# Side-chain swaps in an antibody Fv against an ABM domain protein

The target is an ABM domain-containing protein, and the sequence here may be just one domain of it. The site is largely helical surface, with neighboring strands and loops along its edge.

Target: MKYIFEIPIKEGYTAEDYAEAWLRASELIQRAPGACGTELHRMIGDPDRLIAIAQWENKASRDAMELQHNPDVAEIVRSAAAFCEIRPIGEFEDPERVVNPSTGH

Starting Fv: VH: QVQLVQSGAEVKKPGSSVKVSCKASGDIFDFYAISWVRQAPGQGLEWMGGIIVKHDIANYAPKFQDTVTITADKSTNTVYMEMRSLRSEDTAVYYCASPLYLVWVISGLGPWGQGTLVTVSS VL: QSALTQPASVSGSPGQSITISCTGTSSDDDLDNYVSWYQQHPGKAPKLMIFDDNIRASGVSNRFSGSKSGNTASLTISGLQVEDEADYYCSSEGDEPISYVFGGGTKLTVL

Co-folded model of the target and the binder:
């Protein structure tokens, strides 16, 4: 499953301000059972808008991570509120359909 | 970005119950938490309880634990606060409000509904 | 369970700075927990001004600032304007995942 959220950066701050907090929090979160990596992407054409894409074995493992409450993660997330407003895009199942490039010679 | 719209004013008799609704829009409802705060005429704000929609976890202030039930209906993006055994001192404006962050962290109450006046009189 | 104490009223003239205090009456939740501040004009819903002790909510003027030291949080309004006349509430988070305690409120009068 994928969890995707948007991070618009507040005026007067930079994507780097958020990215450092995101790295610290993500390293802790990724220790939870079922974590399968996470990525942070900057929007082309808007340097103050990012998305994060986290992968998990299933929804149950991510829900369990949320319910375990990690105070170190919570503190980092609260401090990042000075830089941004995190907006969930959603939780998505594994790919329903996949199309790959045609292989040629 | 969240918008909260509440049901209309109600007039109730002592001993009855009331169920106030709070419809949320703007973002995905499953990620909302909703608190209920009341304000009696000329008085301050009083937190009653709240619900974390995704996990169906409700919590209540001790004063309201026996008389208030907070529920969420994901099919209508609506949270309900039901208060039972109403008394005249329960006359107040009832607000719903949403904290800013929903994952591990409960922060200040950002968006507020417009309020619902509940009048309890004989 | 902790109560938060605010002065009943404060006043100031346009252009002045004023400070509203919010003091815990117990050494439990309100010493270790974050404080928020709300502005409420008559007949309106409260509006979040400051959260997490000192972070301004989106769209809030930089004339508003928050601080916390020991058991006392403070809201400071600089360059006071007539429209700042309102009731102001502090709140503290409880120990539960979703829990709040409000102060009694402070009426700000701008002369």
């Amino acid at each position: 499953m994928k969890y995707i959220f948007e991070i618009p950066i507040k005026e007067g701050y930079t994507a780097e301000d958020y990215a450092e907090a995101w790295l610290r929090a993500s390293e802790l979160i990724q220790r939870a059972p079922g974590a399968c990596g996470t990525e942070l992407h900057r929007m082309i054409g808007d340097p103050d808008r990012l998305i994060a894409i986290a992968q998990w074995e299933n929804k149950a493992s991510r829900d369990a991570m949320e319910l375990q409450h990690n105070p170190d993660v919570a503190e980092i997330v609260r401090s990042a509120a000075a830089f941004c407003e995190i907006r969930p895009i959603g939780e998505f199942e594994d790919p329903e359909r996949v199309v790959n490039p045609s292989t040629g010679h | 970005q969240v918008q909260l719209v509440q049901s209309g004013a109600e007039v109730k008799k002592p001993g009855s119950s009331v169920k106030v609704s709070c419809k949320a829009s703007g973002d995905i409802f499953d990620f909302y938490a909703i608190s209920w705060v009341r304000q009696a005429p000329g008085q301050g704000l009083e937190w009653m309880g709240g619900i974390i929609v995704k996990h169906d976890i409700a919590n209540y202030a001790p004063k309201f634990q026996d008389t208030v039930t907070i529920t969420a209906d994901k099919s209508t993006n609506t949270v309900y606060m039901e208060m039972r055994s109403l008394r005249s001192e329960d006359t107040a404006v009832y607000y719903c409000a949403s904290p800013l962050y929903l994952v591990w962290v409960i922060s200040g109450l950002g968006p507020w509904g417009q309020g619902t006046l509940v009048t309890v009189s004989s | 369970q902790s109560a938060l104490t605010q002065p009943a009223s404060v006043s100031g003239s346009p252009g002045q700075s004023i400070t509203i205090s919010c003091t815990g009456t117990s050494s439990d939740d309100d010493l270790d927990n974050y404080v928020s501040w709300y502005q409420q004009h008559p007949g309106k819903a409260p509006k979040l001004m400051i959260f997490d002790d000192n972070i301004r909510a989106s769209g809030v003027s930089n004339r508003f600032s928050g601080s916390k030291s020991g058991n006392t949080a403070s809201l400071t309004i600089s360059g006071l304007q007539v429209e700042d006349e309102a009731d102001y509430y502090c709140s503290s988070e409880g120990d539960e995942p979703i829990s709040y305690v409000f102060g009694g409120g402070t009426k700000l009068t701008v002369l």

The structures and binding changes alike come from a computational model judging predicted interfaces, and none is measured.

H: and L: mark the antibody's heavy and light chains, numbered sequentially, and unprefixed residues belong to the target. On the helices, charged Asp63, Glu66 and Arg78 lie among nonpolar residues such as Val73, Val77 and Ala81. The strands contribute Tyr3 and Pro88 through Glu91.

Each design is compared with the parent, meaning the best sequence so far. Swaps come in pairs, so explanations for either one are inferences.

## Phenylalanine in place of H:Tyr101, tyrosine in place of L:Asp52

This pair is computed to be strongly unfavorable. In the parent, H:Tyr101 in CDR-H3 rests against Ala81 and Ile86, while L:Asp52 in CDR-L2 forms a salt bridge with Arg78. The new design cannot be placed reliably, so its contacts are unknown. Removing a charge partner of Arg78 is a plausible cost.

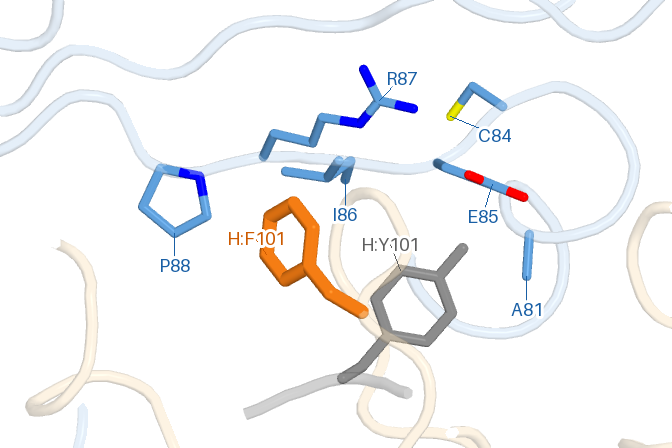
Phenylalanine in place of H:Tyr101, overlaid on the parent's pose near Ala81 and Ile86, with the old side chain gray, the new one orange and target residues blue. Here and below, any dashes link polar atoms that lie close in one sampled model; the text goes by what most predictions agree on, which may be fewer bonds.

## Threonine in place of H:Phe31, arginine in place of L:Ser58

The model finds these swaps strongly unfavorable. H:Phe31 in CDR-H1 covers the strand patch of Tyr3, Pro88, Gly90 and Glu91, and L:Ser58 in CDR-L2 hydrogen-bonds to Glu85. No dependable pose emerges for the variant. Threonine is probably too small to replace the ring, and arginine's potential attraction to Glu85 does not rescue the pair.

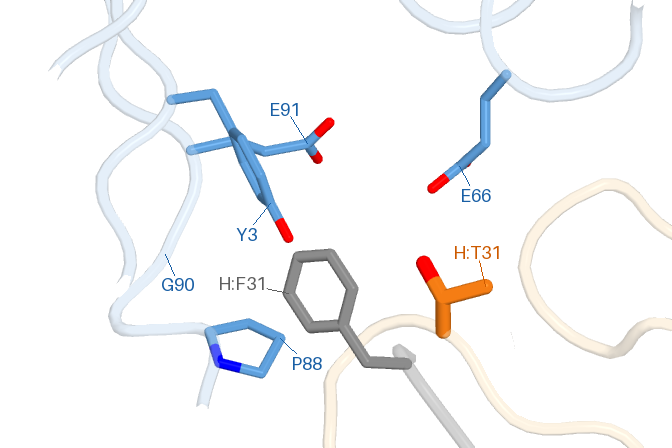
Threonine in place of H:Phe31, with Tyr3, Pro88, Gly90 and Glu91.

## Aspartate in place of H:Ile106, glutamine in place of L:Ile55

The computed effect is probably unfavorable. H:106 in CDR-H3 keeps its backbone hydrogen bond to Arg78, which needs no particular side chain. In CDR-L2, glutamine gives up isoleucine's packing on Ala82, and framework residue L:Phe51 loses Ala81. A new hydrogen bond from L:Tyr34 to Glu75 seems not to repay that nonpolar contact.

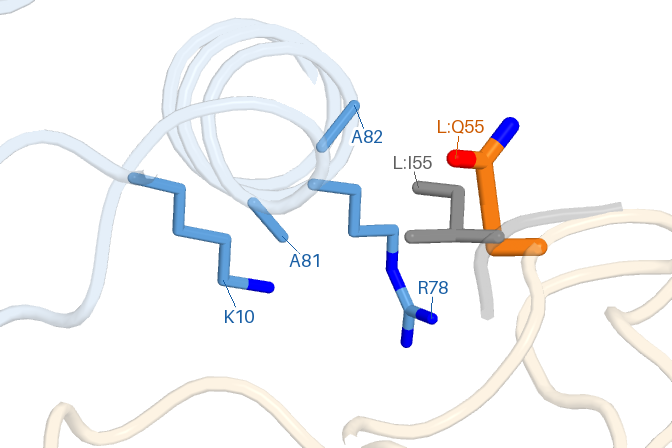
Glutamine in place of L:Ile55, near Arg78, Ala81 and Ala82.

## Histidine in place of H:Tyr101, alanine in place of H:Trp104

Together these CDR-H3 swaps are computed to be roughly neutral. The tryptophan lies against Ile29, Met65, Glu66 and Val73, with a backbone hydrogen bond to His69, whereas alanine touches only Glu66. Histidine trades packing on Ala81 and Ile86 for a hydrogen bond to Glu66. Either that bond compensates, or the big indole contributes less than its size suggests. The starting Fv remains the parent.

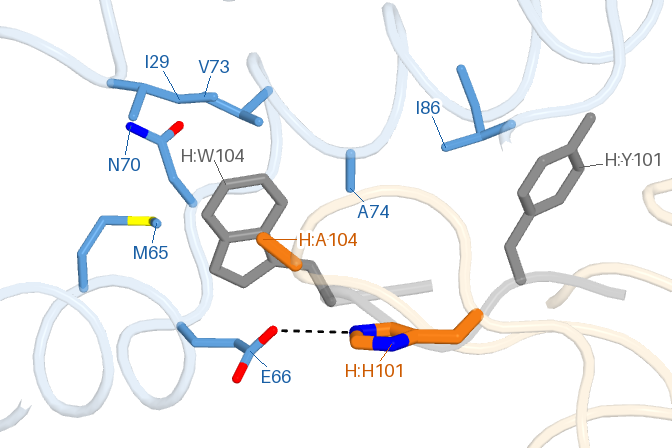
Alanine in place of H:Trp104 and histidine in place of H:Tyr101, with Ile29, Met65, Glu66, Val73 and Ile86.

## Asparagine in place of H:Ile28, leucine in place of H:Val103

Here the calculation comes out favorable. H:Ile28 in CDR-H1 only grazes Pro88 and Ile89, but asparagine's amide hydrogen-bonds to the Pro88 backbone. In CDR-H3, valine sits against charged Glu66, while the longer leucine reaches Val77, a better match for a hydrocarbon side chain. Either could help, and both carry forward in the new parent.

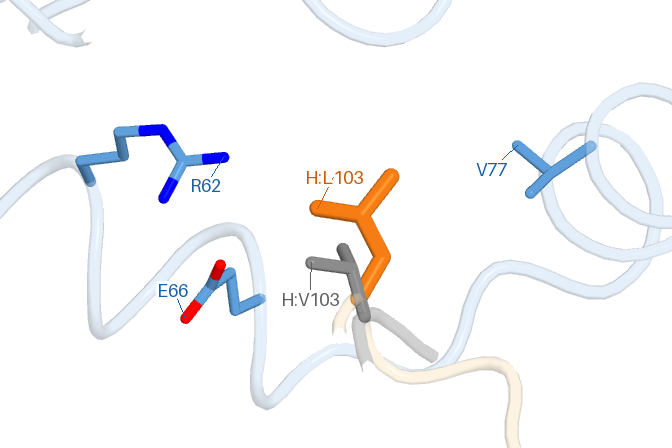
Leucine in place of H:Val103, with Arg62, Glu66 and Val77.

## Tyrosine in place of H:Leu103, phenylalanine in place of L:Tyr34

This combination is predicted to be unfavorable. Tyrosine at H:103 leaves Val77 to lie against Glu66 and hydrogen-bond with it. L:34 in CDR-L1 still packs on Arg78 without its hydroxyl. The clearest loss is the Val77 contact, suggesting that H:103 is better spent on nonpolar packing.

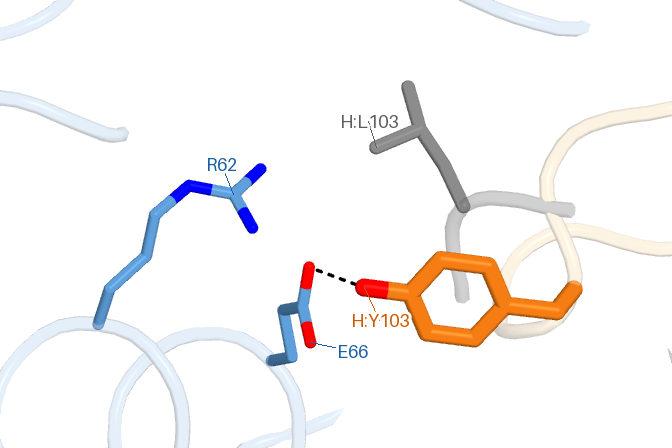
Tyrosine in place of H:Leu103 near Arg62 and Glu66, with the parent overlaid on the new pose.

## Tyrosine in place of both H:Ile106 and L:Asp52

The two tyrosines are computed to be unfavorable. H:106 loses its backbone hydrogen bond to Arg78. L:Tyr52 spreads over Val77, Arg78 and Ala81, but cannot make aspartate's salt bridge. Extra packing looks like a poor exchange for polar bonds to this arginine.

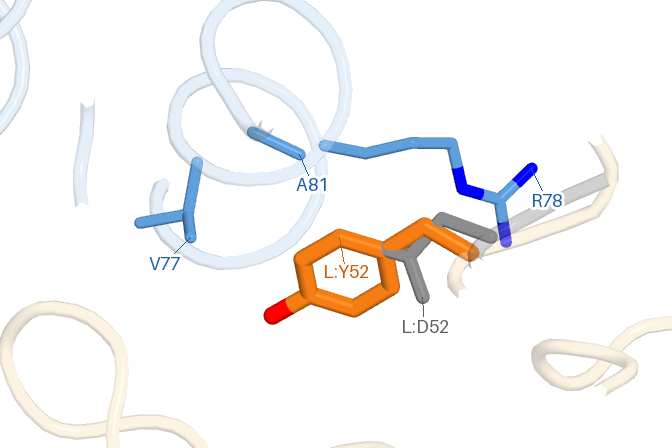
Tyrosine in place of L:Asp52, with Val77, Arg78 and Ala81.

## Asparagine in place of H:Phe31, threonine in place of H:Trp104

The prediction is strongly unfavorable. The parent's phenylalanine covers the strand patch, and its tryptophan contacts Met65, Glu66, His69 and Val73. With both rings gone, the model cannot settle on a pose. Since an earlier design tolerates alanine at H:104, suspicion falls more on H:31.

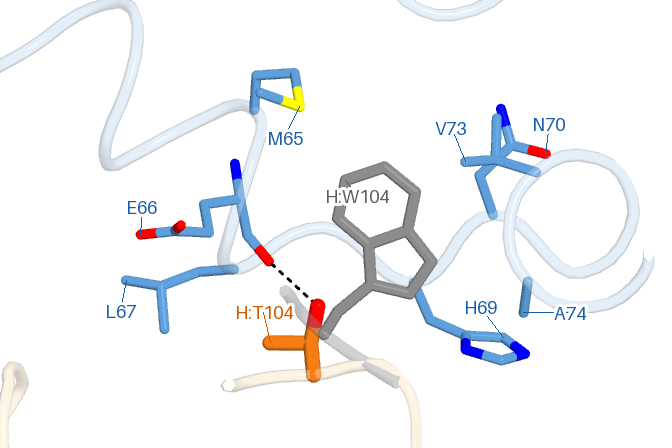
Threonine in place of H:Trp104, near Met65, Glu66, His69 and Val73.

## Asparagine in place of L:Asp52, tyrosine in place of L:Pro97

These light-chain swaps are unfavorable in the model. Asparagine stays against Arg78 and hydrogen-bonds to its backbone, but the salt bridge is gone. Tyrosine in CDR-L3 touches His69 as proline does, and L:Tyr34 gains a hydrogen bond to Glu75. Asparagine is close to aspartate in shape, so the missing charge is a likely cause.

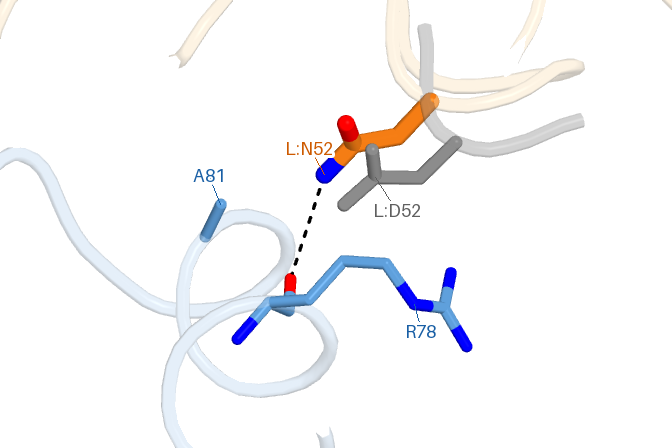
Asparagine in place of L:Asp52, with Arg78 and Ala81.

## Methionine in place of H:Phe31, tyrosine in place of L:Ser58

A large unfavorable change is computed. Methionine retains Tyr3, Pro88 and Glu91 but misses Gly90, where a flat ring can lie close to the backbone. L:Ser58 only brushes Glu85 in this parent, and tyrosine finds no lasting partner. These modest contact changes do not fully explain so large a drop.

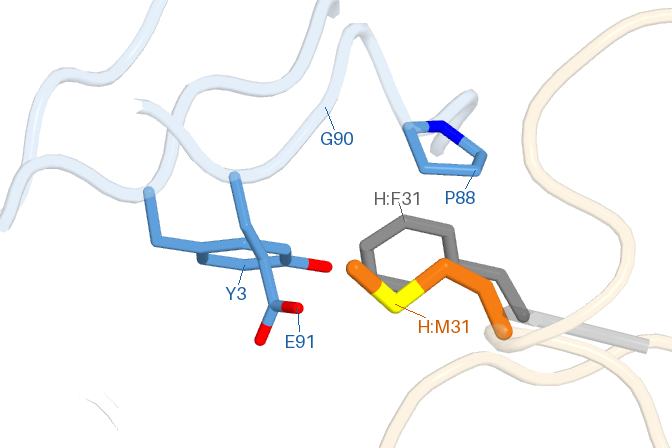
Methionine in place of H:Phe31, with Tyr3, Pro88, Gly90 and Glu91.

## Valine in place of H:Phe31, threonine in place of H:Tyr101

The model rates this design unfavorable. Valine loses the strand patch, threonine loses Ala81, and the Fv shifts. H:Ile57 picks up Leu67 and H:Leu102 picks up Ala81, but H:Asn28's bond to Pro88, H:Lys54's salt bridge to Asp63 and L:Asp52's packing on Arg78 disappear. One or both rings may help hold the whole Fv in position.

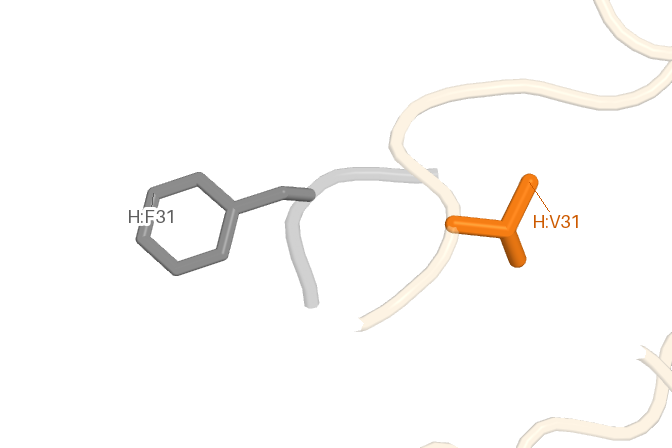
Valine in place of H:Phe31, with the parent overlaid on the new pose and no target residue close enough to draw.

## Leucine in place of H:Phe31, glutamine in place of L:Phe51

Computed binding moves in the unfavorable direction. Like methionine, leucine keeps Tyr3, Pro88 and Glu91 without reaching Gly90. Glutamine hardly meets Ala81, which the framework phenylalanine covers. Hydrophobicity alone may not suffice at H:31, though the loss at L:51 could also be responsible.

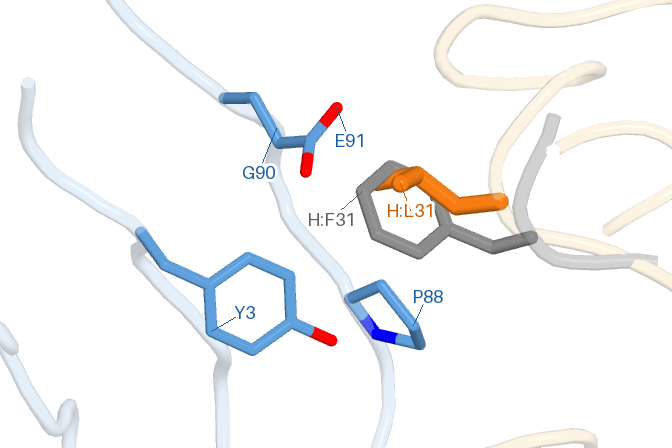
Leucine in place of H:Phe31, with Tyr3, Pro88, Gly90 and Glu91.

## Phenylalanine in place of H:Ile34, glycine in place of H:Trp104

Predicted binding is essentially unchanged. Neither residue at H:34, just by CDR-H1, makes sustained contact with the target. Glycine gives up tryptophan's packing and only skims Glu66 and His69. This again suggests that the indole is dispensable. The parent stays as it is.

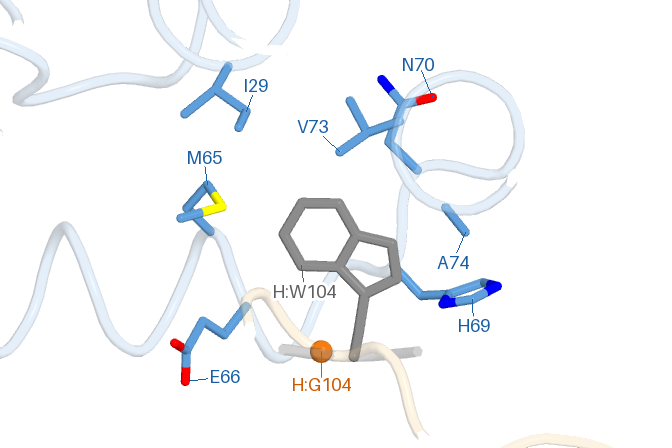
Glycine in place of H:Trp104, near Met65, Glu66, His69 and Val73.

## Valine in place of H:Trp104, methionine in place of H:Val105

These adjacent swaps are computed to be unfavorable. They roughly exchange partners: H:Val104 takes over Val77 and Arg78, while H:105 leaves those residues and Ala74 for Glu66. L:Ile55 also loses Ala82. The CDR-H3 tip appears to rearrange, possibly spoiling the original valine's fit against the helix.

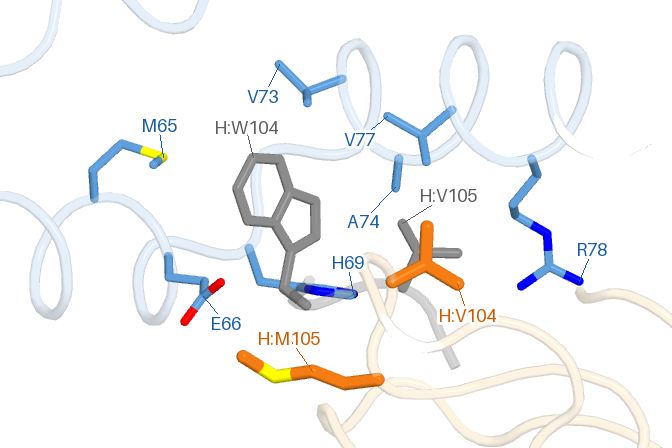
Valine in place of H:Trp104 and methionine in place of H:Val105, with Glu66, Ala74, Val77 and Arg78.

## Valine in place of H:Pro99, aspartate in place of H:Trp104

This pair is computed to be strongly favorable. Aspartate replaces tryptophan's broad packing with a hydrogen bond and close contact to His69. H:Leu103 now reaches Ile29 and makes a backbone hydrogen bond to Glu66, and H:Tyr101 also meets Glu66, although H:Lys54 loses its salt bridge to Asp63.

Neither residue at H:99, near the base of CDR-H3, holds a target contact, but removing proline may let the loop settle differently. Shrinking H:104 brings no gain in the earlier pairs, so the His69 bond, the altered backbone or both may matter. This design becomes the parent.

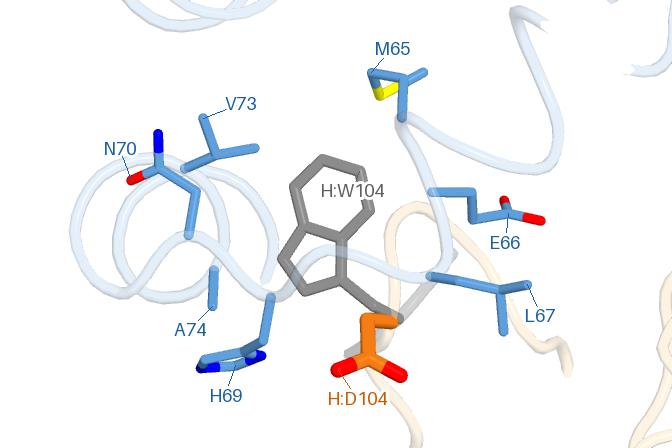
Aspartate in place of H:Trp104, near Met65, Glu66, His69 and Val73.

## Tyrosine in place of H:His55, asparagine in place of H:Leu102

The modeled effect is favorable. In CDR-H2, histidine packs against Asp63 and Leu67 and hydrogen-bonds to Glu66. Tyrosine keeps these, adds a hydrogen bond to Asp63 and packs on Glu66, while the H:Lys54 salt bridge to Asp63 returns. In CDR-H3, asparagine surrenders leucine's packing on Tyr3 and Ile86, only brushing Glu66, Val77 and Ile86. The contacts point toward tyrosine, whose ring and hydroxyl suit this acidic surface, but neither swap is tested alone. Both are kept.

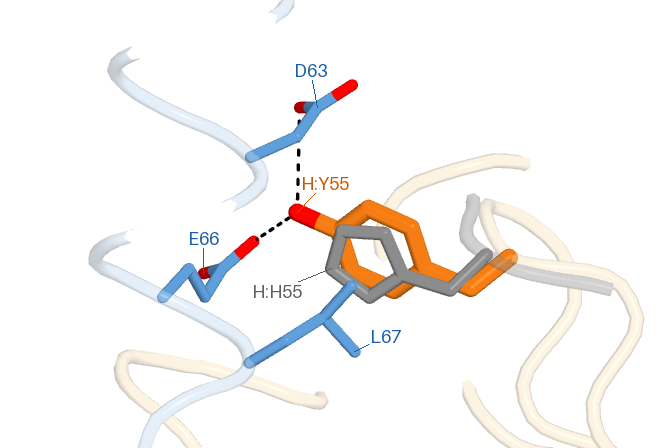
Tyrosine in place of H:His55, with Asp63, Glu66 and Leu67.

## What this target wants from a binder

The best design carries H:Asn28, H:Tyr55, H:Val99, H:Asn102, H:Leu103 and H:Asp104, with the light chain unchanged. Its predicted binding is far better than the starting Fv's, and its interface is modeled with confidence.

Final Fv: VH: QVQLVQSGAEVKKPGSSVKVSCKASGDNFDFYAISWVRQAPGQGLEWMGGIIVKYDIANYAPKFQDTVTITADKSTNTVYMEMRSLRSEDTAVYYCASVLYNLDVISGLGPWGQGTLVTVSS VL: QSALTQPASVSGSPGQSITISCTGTSSDDDLDNYVSWYQQHPGKAPKLMIFDDNIRASGVSNRFSGSKSGNTASLTISGLQVEDEADYYCSSEGDEPISYVFGGGTKLTVL

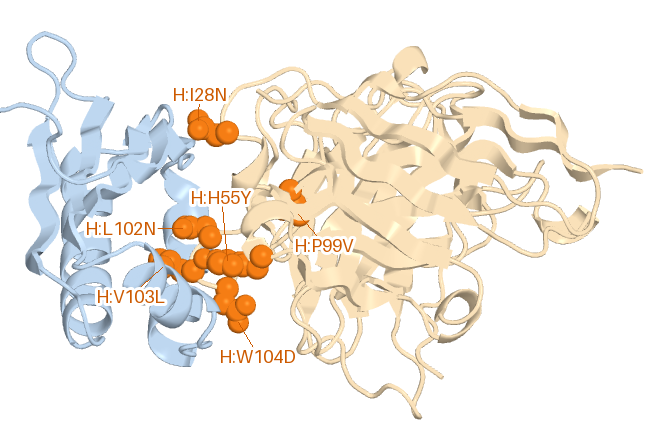
The final complex, with the target pale blue, the binder pale orange and side chains that differ from the start as orange spheres.

On the strands, the predictions favor a flat aromatic at H:31 and an amide at H:28 for the Pro88 backbone. Around Asp63, Glu66 and Glu91, they favor positive charge at H:54 and a hydrogen-bonding ring at H:55.

At the CDR-H3 tip, the preferred arrangement has leucine at H:103 on Ile29, Met65, Val73 and Val77, aspartate at H:104 facing His69, and compact valine at H:105. Valine at H:99 accompanies it. Arg78 is held by the carboxylates of L:Asp52 and L:Glu93, the ring of L:Tyr34 and the backbone of H:Ile106, while nonpolar L:Phe51 and L:Ile55 cover Ala81 and Ala82.

With the caveat that every swap has a partner, the predictions argue against replacing H:Phe31, neutralizing L:Asp52, putting tyrosine at H:103 or H:106, or setting polar side chains against those alanines. Bulk at H:104 appears unnecessary.